Mutations at the interface between a helical minibinder and an Spx/MgsR family protein

The target was a bacterial RNA polymerase-binding regulatory protein of the Spx/MgsR family, with the sequence: MIVYYEYPSCSTCKKATKFLTDNGIEVKTINIKDNPPSKEELRQFIEKSGMPIKKFFNTSGQLYRDQKVKEQLETADFETALDILATSGMMMKRPILVTESNVINGFKAEQWEKELL

The starting design was a minibinder of 67 residues: NLREIVSELEDIADDIDNEISYLQEMLAQVPPGSDEARELQSYINENRALRARLTRIIKAIKAIMAQ

A model of the two together, with the target as the first chain:
Amino acid sequence: MIVYYEYPSCSTCKKATKFLTDNGIEVKTINIKDNPPSKEELRQFIEKSGMPIKKFFNTSGQLYRDQKVKEQLETADFETALDILATSGMMMKRPILVTESNVINGFKAEQWEKELL
Amino acid sequence: NLREIVSELEDIADDIDNEISYLQEMLAQVPPGSDEARELQSYINENRALRARLTRIIKAIKAIMAQ
Repeated sequence: MIVYYEYPSCSTCKKATKFLTDNGIEVKTINIKDNPPSKEELRQFIEKSGMPIKKFFNTSGQLYRDQKVKEQLETADFETALDILATSGMMMKRPILVTESNVINGFKAEQWEKELL
Repeated sequence: NLREIVSELEDIADDIDNEISYLQEMLAQVPPGSDEARELQSYINENRALRARLTRIIKAIKAIMAQ
């Protein structure tokens, strides 16, 4: 089963949702603000993605800026970074797509085509 | 390489667009003219300025790639 974390008002998520609908791809849709992945789910997503934890942060987000997360991550170990990421769904880059074999985030049509089609 | 740089900049641009949308949603939920509304509008303005600069940078890099 494919799991799709999104925030509906986000333009990137609107594009990703349209891609899923246009291609008839069934997913479990979760609002990332209301039901964010847990710390342990995030750990598994990061491992499965092969991406560094920094790629999972919503770096343009006001929460990220207000808490000076960029500065904190300069000296943080992985567990500290994971704690910061798990603070809020609004700390997390969206959308997040979780397939059987992979985890990707953000929306790029070519990447999503390769992963899903 | 320039393709990877453009890809990363487009990710950042998307994140900024998403943040503007979120801030507009929050602005709609607070009293007009409040200190909170002014702060949210200031953040929106900053993000719009950043987004505009980023658009120009991406366009310039794509023009170089087309040579």

The site lay mostly in the target's loops. It included a stretch from Tyr7 to Cys13, rich in small polar side chains, a second stretch from Asn58 to Arg65, Met90, and the basic residues Lys33, Lys93, Arg94 and Lys108. All structures and effects on binding described here were computed predictions, and none was measured.

The binder's first helix supplied most of the starting interface. Its Asp11 and Asp15 formed salt bridges with target Lys108 and Lys93, respectively, and its Asn18 hydrogen-bonded to target Ser11 and Thr12. Further along, binder Glu19 lay against target Ser60 and Gly61, while binder Tyr22 and Glu25 met target Tyr7. From the second helix, Tyr43 and Asn47 reached target Gln62 and Arg65. Each candidate was made by mutating the running best, initially this design, and was compared with it.

The first candidate, Ile12Tyr with Glu25Asn and Met26Ile, was classified by prediction as affinity-reducing. Binder Glu25 had rested on target Tyr7 and hydrogen-bonded to it, whereas the other two residues had made little or no contact. A shorter, neutral asparagine may have served that tyrosine less well, but the candidate could not be placed reliably on the target, so its new contacts were unknown.

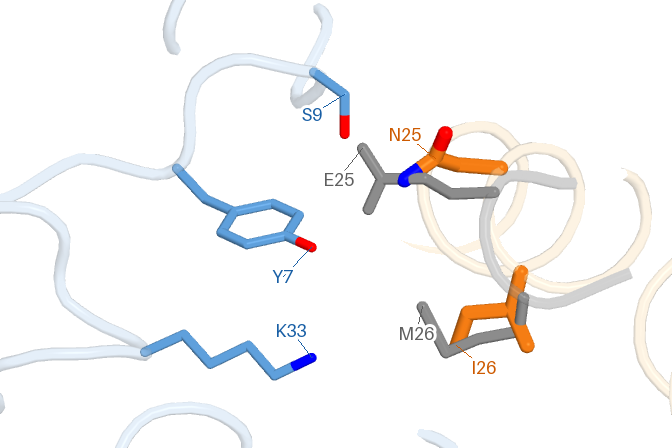
Glu25Asn and Met26Ile near target Tyr7, Ser9 and Lys33, with old side chains in gray, new ones in orange and target residues in blue. In every panel, a dashed line is a polar contact in that particular model; the description keeps to bonds found in a majority of the models.

The variant carrying Asp15Glu, Ser21Ala and Asn47Ser was predicted to leave the binder less able to bind the target. It altered both the salt-bridge partner of target Lys93 and the hydrogen-bond partner of target Arg65. Glutamate keeps the charge of aspartate but holds it farther out, which might have mattered, although no dependable structure emerged to separate the effects.

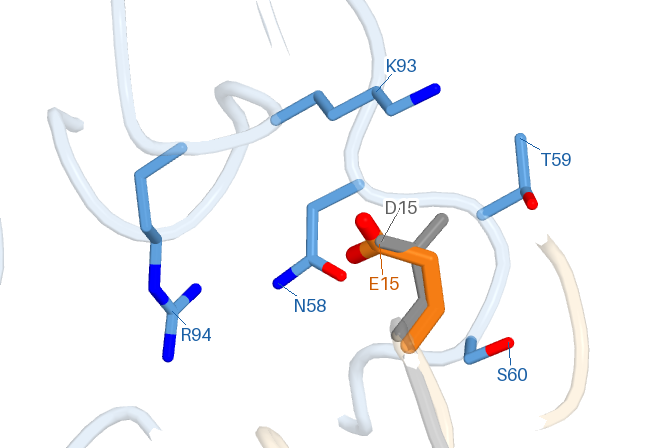
Asp15Glu with target Asn58, Thr59, Ser60, Lys93 and Arg94.

Together, Asp17His, Glu19Leu and Tyr43Gln were predicted to hurt binding severely. Binder Glu19 had hydrogen-bonded to the backbone of target Gln62, which a leucine side chain cannot do, and binder Tyr43 had leaned on the same glutamine. The new arrangement was uncertain, but disturbing both helices' hold on this patch was a plausible cause.

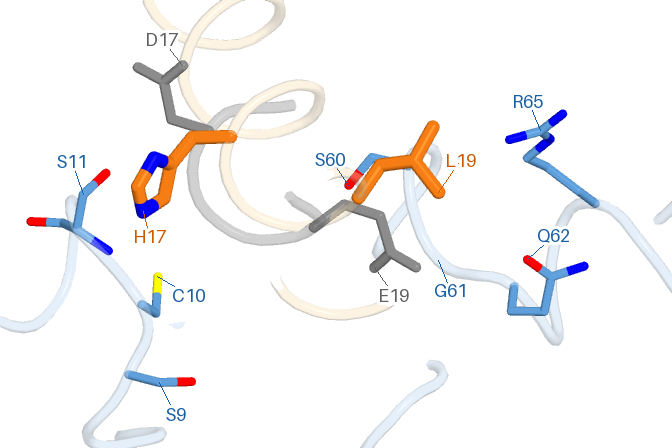
Glu19Leu and Asp17His near target Ser11, Ser60, Gly61 and Gln62.

The single mutant Ile16Val was computed to be affinity-neutral. Isoleucine and the smaller valine each only grazed target Ser60, so the lost carbon apparently contributed little. The mutation was not kept.

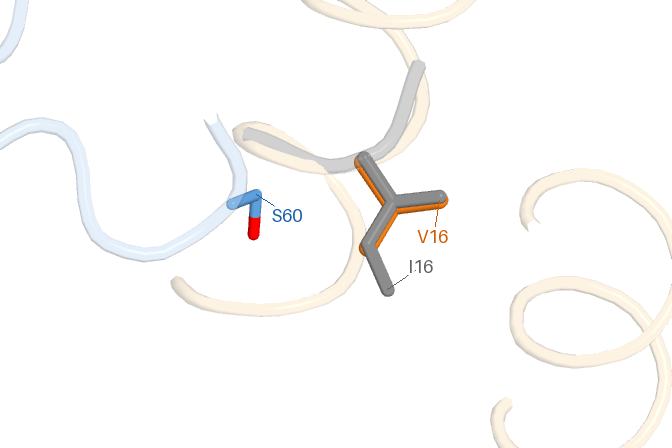
Ile16Val beside target Ser60.

A candidate combining Glu10Asn, Glu25Met and Met26Asn was expected to be less able to bind. Methionine is a poor substitute for the carboxylate through which binder Glu25 had bonded to target Tyr7, and the other two positions had been peripheral. That pointed tentatively to position 25, though the modelled complex was too uncertain to confirm it.

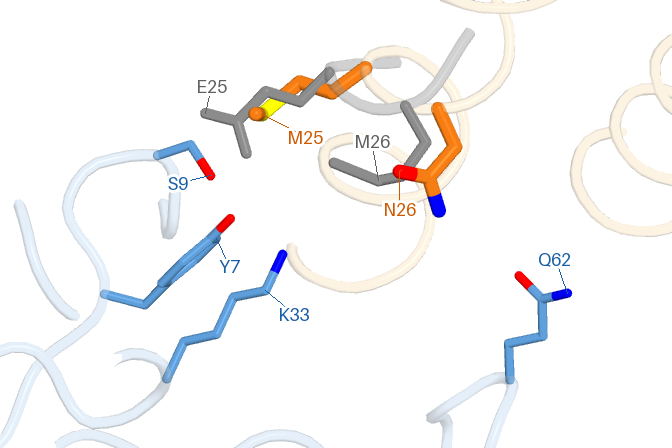
Glu25Met and Met26Asn with target Tyr7, Ser9, Lys33 and Gln62.

The Ser7Asp, Ile12Glu and Asp14Ala changes were, as a set, neutral for predicted binding. A backbone hydrogen bond from binder residue 7 to target Lys108 faded to a glancing contact, while binder residues 12 and 14 stayed at the fringe, near target Ser60 and Thr12. These positions seemed tolerant, unless opposing effects had cancelled, and none of the mutations was retained.

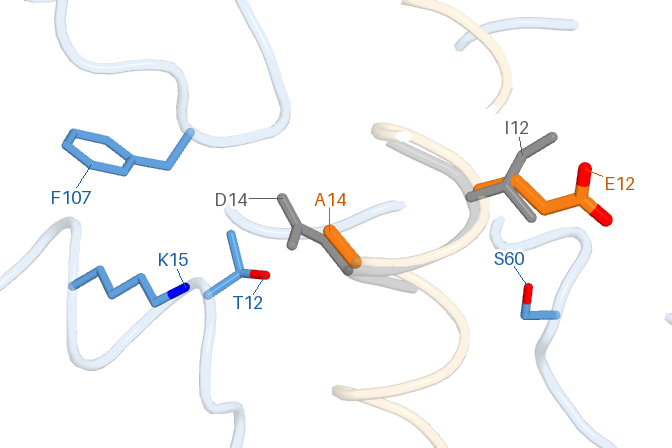
Asp14Ala and Ile12Glu near target Thr12, Lys15, Ser60 and Phe107.

The mutant bearing Glu10Lys, Tyr22Trp and Met26Ile was predicted to be affinity-reducing. Binder Tyr22 had nestled against target Tyr7 and Met90, where a larger indole may have fitted poorly. The lysine also brought positive charge to a position near target Lys108. Without a trustworthy bound structure, neither explanation could be preferred.

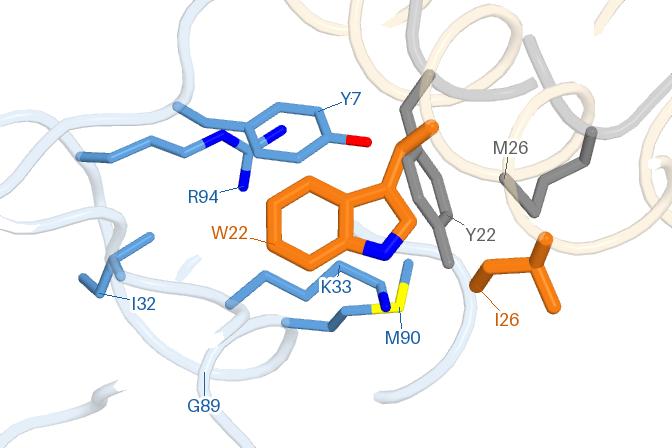
Tyr22Trp and Met26Ile among target Tyr7, Lys33, Met90 and Arg94.

The Asp14Asn, Ile16Val and Met26Phe variant was modelled as less able to bind the target. None of the original residues had made more than a light contact, and the variant's placement was unresolved, so the contacts did not explain the result. Since Ile16Val had been neutral alone, suspicion fell on its companions or on the combination.

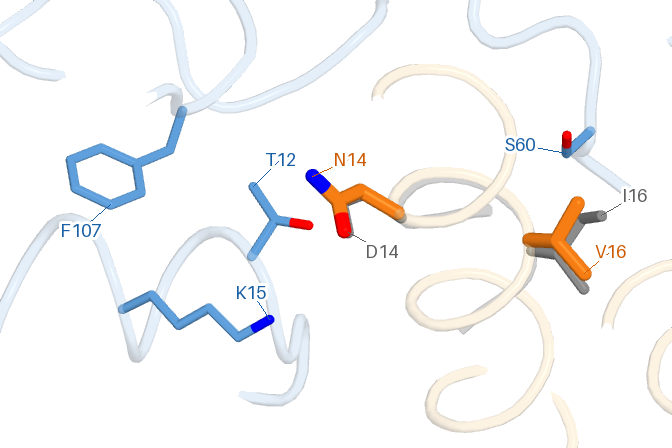
Asp14Asn and Ile16Val with target Thr12, Lys15, Ser60 and Phe107.

Introducing Glu8Ser, Glu19Met and Ser21Asp hurt predicted binding. Of the binder residues replaced, only Glu19 had been closely engaged, lying across target Ser60 and Gly61 and bonding to the backbone of target Gln62. Methionine offers similar length without the carboxylate and may have lost that bond, but no reliable geometry was obtained.

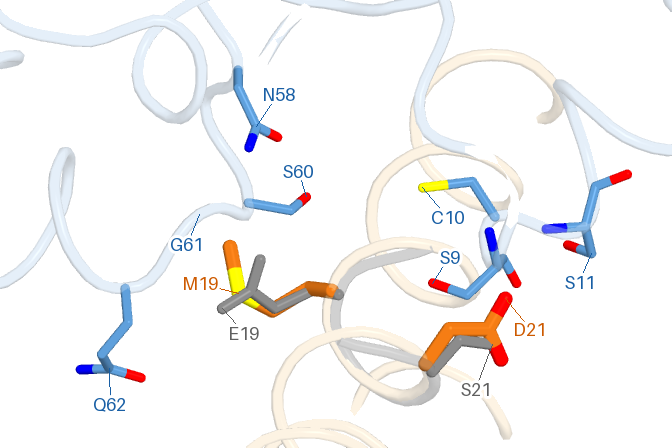
Glu19Met and Ser21Asp, with the variant laid onto the earlier design's pose, near target Cys10, Ser11, Ser60, Gly61 and Gln62.

Prediction classed the Ser7Asp, Asp14Ser and Asn18Met mutant as strongly affinity-reducing. Binder Asn18 had sat against target Cys10 and bonded to both the backbone and the side chains of target Ser11 and Thr12, a network that methionine cannot reproduce. Although the new contacts were undetermined, the earlier tolerance at binder positions 7 and 14 made the loss of this amide the likeliest cause.

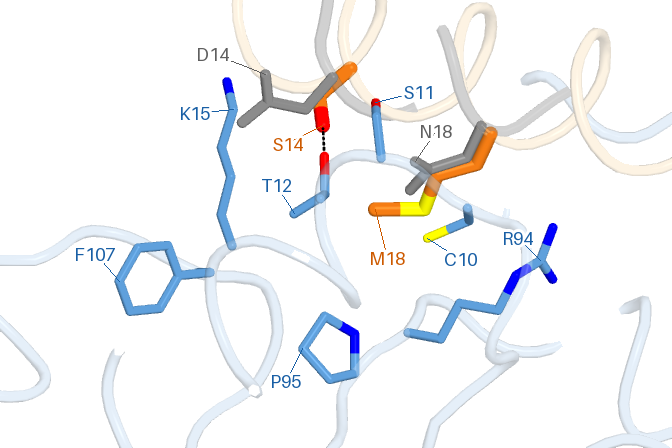
Asn18Met and Asp14Ser near target Cys10, Ser11, Thr12 and Arg94.

The Asp11Tyr, Glu19Ser and Ser21Leu variant was predicted to leave the binder far less able to bind, and it found no convincing position on the target. It removed the acid paired with target Lys108 and the acid bonded to target Gln62. Losing both probably suited this basic site poorly, though the bulkier leucine could also have contributed.

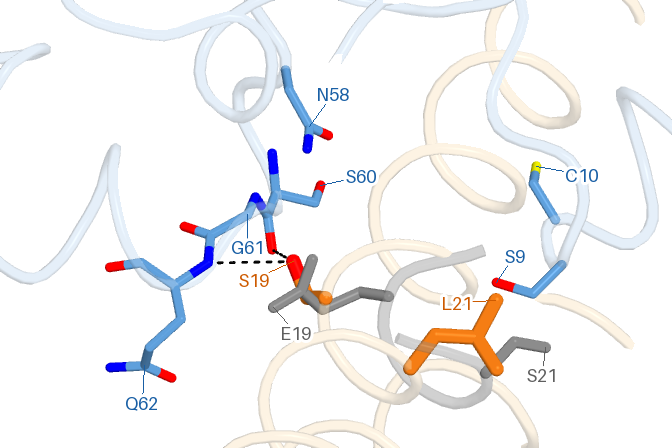
Glu19Ser and Ser21Leu with target Ser9, Cys10, Ser60, Gly61 and Gln62.

On its own, the Ser21Asp change helped predicted binding, and this candidate became the running best. The serine had merely brushed target Ser9. The aspartate lay against target Cys10 and hydrogen-bonded to the backbone and side chain of target Ser11, while binder Asn18 gave up its bond to that side chain. Target Ser11 begins a helix, where exposed backbone amides generally welcome a carboxylate, and this probably explained the gain. The same mutation's benefit had evidently been masked beside Glu8Ser and Glu19Met.

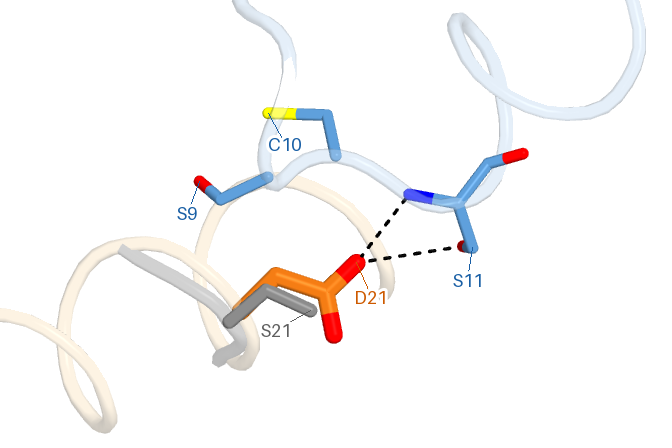
Ser21Asp beside target Ser9, Cys10 and Ser11.

The mutant combining Asp11Trp, Tyr22Trp and Glu25Gln was computed to be strongly affinity-reducing. It removed the charge that had paired with target Lys108 and altered both binder residues resting on target Tyr7. Lost charge and added bulk were each credible causes, and the complex was too poorly defined to distinguish them.

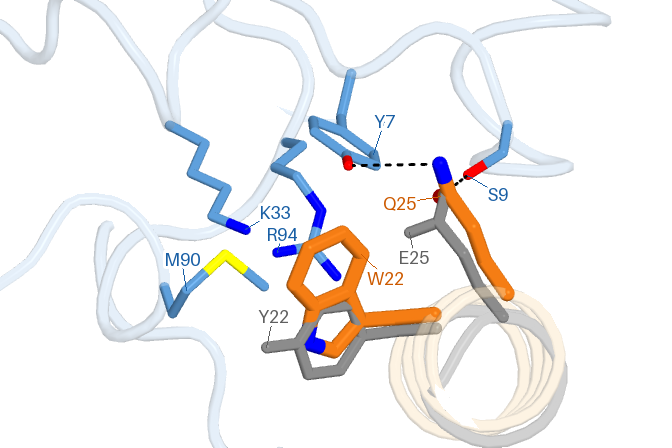
Tyr22Trp and Glu25Gln near target Tyr7, Ser9, Lys33 and Met90.

The Glu8Lys, Asp17Asn and Glu25Asp variant was expected to be about as able to bind as the running best, and was set aside. Binder positions 8 and 17 had no persistent contact before or after. The shorter acid at position 25 kept its hydrogen bond to target Tyr7 and traded packing there for a bond to target Ser9, while binder Tyr22 gained contact with target Lys33. These exchanges appeared to balance.

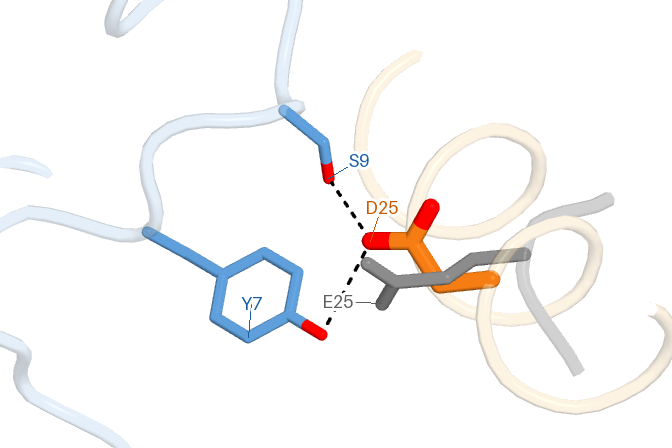
Glu25Asp with target Tyr7 and Ser9.

The Glu25Asp, Tyr43Phe and Asn47Leu changes were predicted to help binding greatly, and all were carried forward. Binder Phe43 lay against target Gly61, Gln62 and Arg65, where the tyrosine had engaged only the glutamine. Binder Leu47 gave up the asparagine's bond to target Arg65 and only skimmed target Ser60. Elsewhere, binder Glu19 gained a hydrogen bond to target Asn58 and a salt bridge with target Arg94. Binder Asp25 and Tyr22 repeated the contacts seen in the preceding, neutral candidate, which suggested that the more hydrophobic second helix had let the binder settle better. Neither mutation on that helix was tested alone.

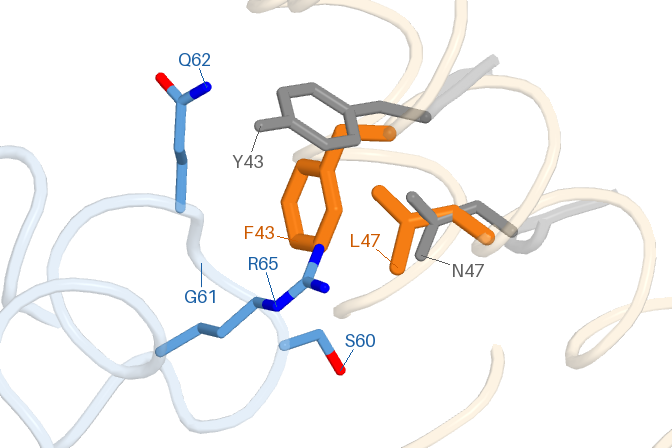
Tyr43Phe and Asn47Leu with target Ser60, Gly61, Gln62 and Arg65.

The single mutant Asp11Gly was classified by prediction as strongly affinity-reducing. The salt bridge with target Lys108 vanished, glycine made no lasting contact in its place, and binder Glu19 no longer rested on target Ser60. The missing charge was a likely cause, although glycine also tends to destabilize helices.

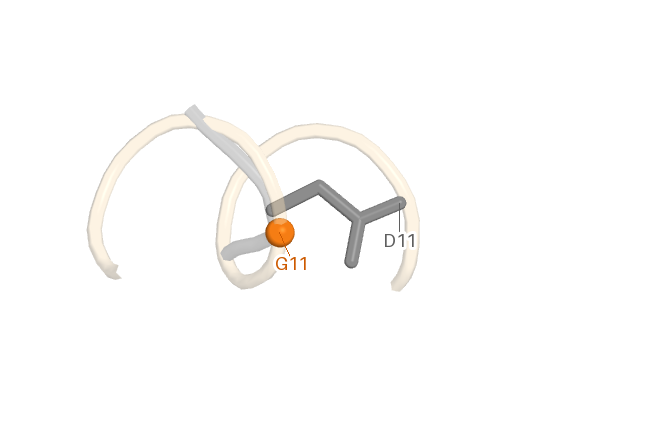
Asp11Gly, with the old binder laid onto the new pose and no target residue close enough to be drawn.

The Ile12Lys, Glu39Gly and Leu40Tyr variant was predicted to leave the binder better able to bind, and it became the running best. Binder Lys12 hydrogen-bonded to target Thr59 and Ser60, a polar patch that isoleucine had scarcely reached. Binder Tyr40 made fuller contact with target Gln62 than leucine had, while binder Gly39 touched it only lightly. Binder Asp11 also switched its salt bridge from target Lys108 to Lys93. The new amine and ring were both plausible contributors, but their shares could not be separated.

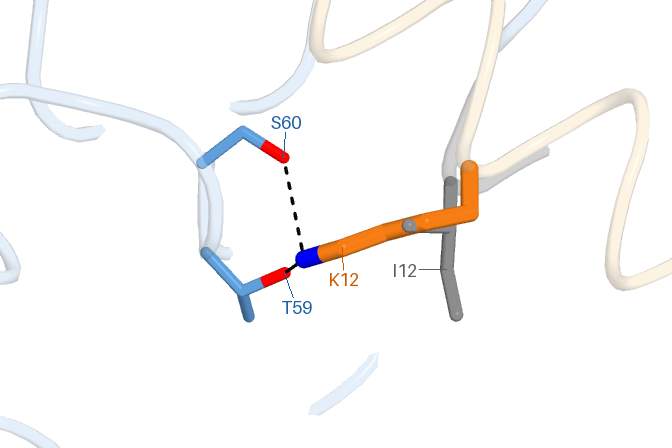
Ile12Lys beside target Thr59 and Ser60.

The Leu47His change hurt predicted binding and was not kept. Histidine pressed against target Ser60 and bonded to its backbone, more contact than leucine had made. However, binder Asn18 lost a hydrogen bond to the backbone of target Arg94, binder Glu19 lost its salt bridge to that arginine, and binder Tyr40 lost its packing against target Gln62. The local gain seemed to have come at the expense of the wider fit.

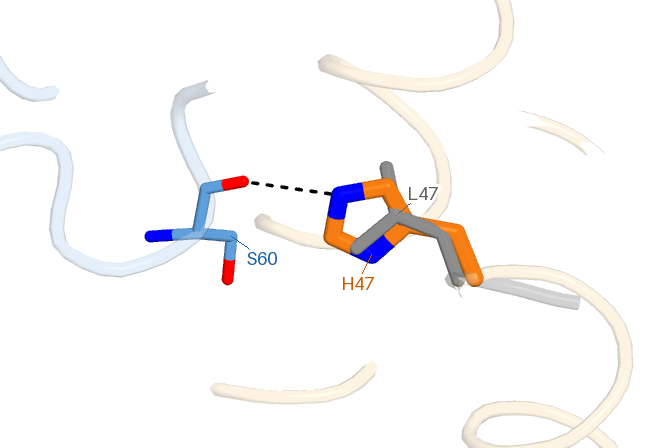
Leu47His beside target Ser60.

The best design overall therefore carried Ile12Lys, Ser21Asp, Glu25Asp, Glu39Gly, Leu40Tyr, Tyr43Phe and Asn47Leu. It was predicted to bind far better than the starting design, with a confidently modelled interface, and its sequence was: NLREIVSELEDKADDIDNEIDYLQDMLAQVPPGSDEARGYQSFINELRALRARLTRIIKAIKAIMAQ

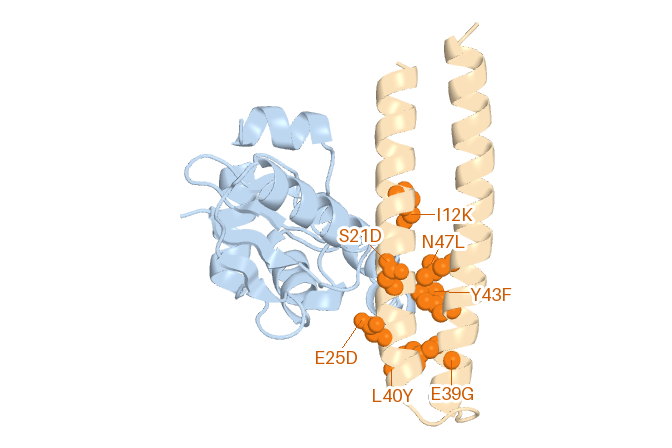
The whole final complex, with the target in pale blue, the binder in pale orange and side chains that differ from the start as orange spheres.

Against this target, the predictions favored an acidic, hydrogen-bonding face on the binder's first helix. Its Asp11 and Asp15 paired with target Lys93, and its Glu19 linked target Arg94 to the stretch from Asn58 to Gln62. Binder Asn18 and Asp21 supplied short polar groups to target Cys10, Ser11 and Thr12. Binder Tyr22 lay against target Tyr7, Lys33 and Met90, beside an acid at binder position 25, and binder Lys12 reached target Thr59 and Ser60. On the second helix, the favored combination placed aromatic rings at positions 40 and 43 against target Gln62, with leucine at position 47 and binder Glu46 paired with target Arg65.

Single mutations supported binder Asp11, Asp21 and Leu47 over the alternatives directly compared with them, while the other preferences rested on grouped mutations or modelled contacts. The predictions disfavored candidates that removed the acids at binder positions 11, 19 or 25, replaced the amide at 18, or enlarged the ring at 22. They also disfavored histidine at 47, where a new hydrogen bond came with the loss of established contacts elsewhere.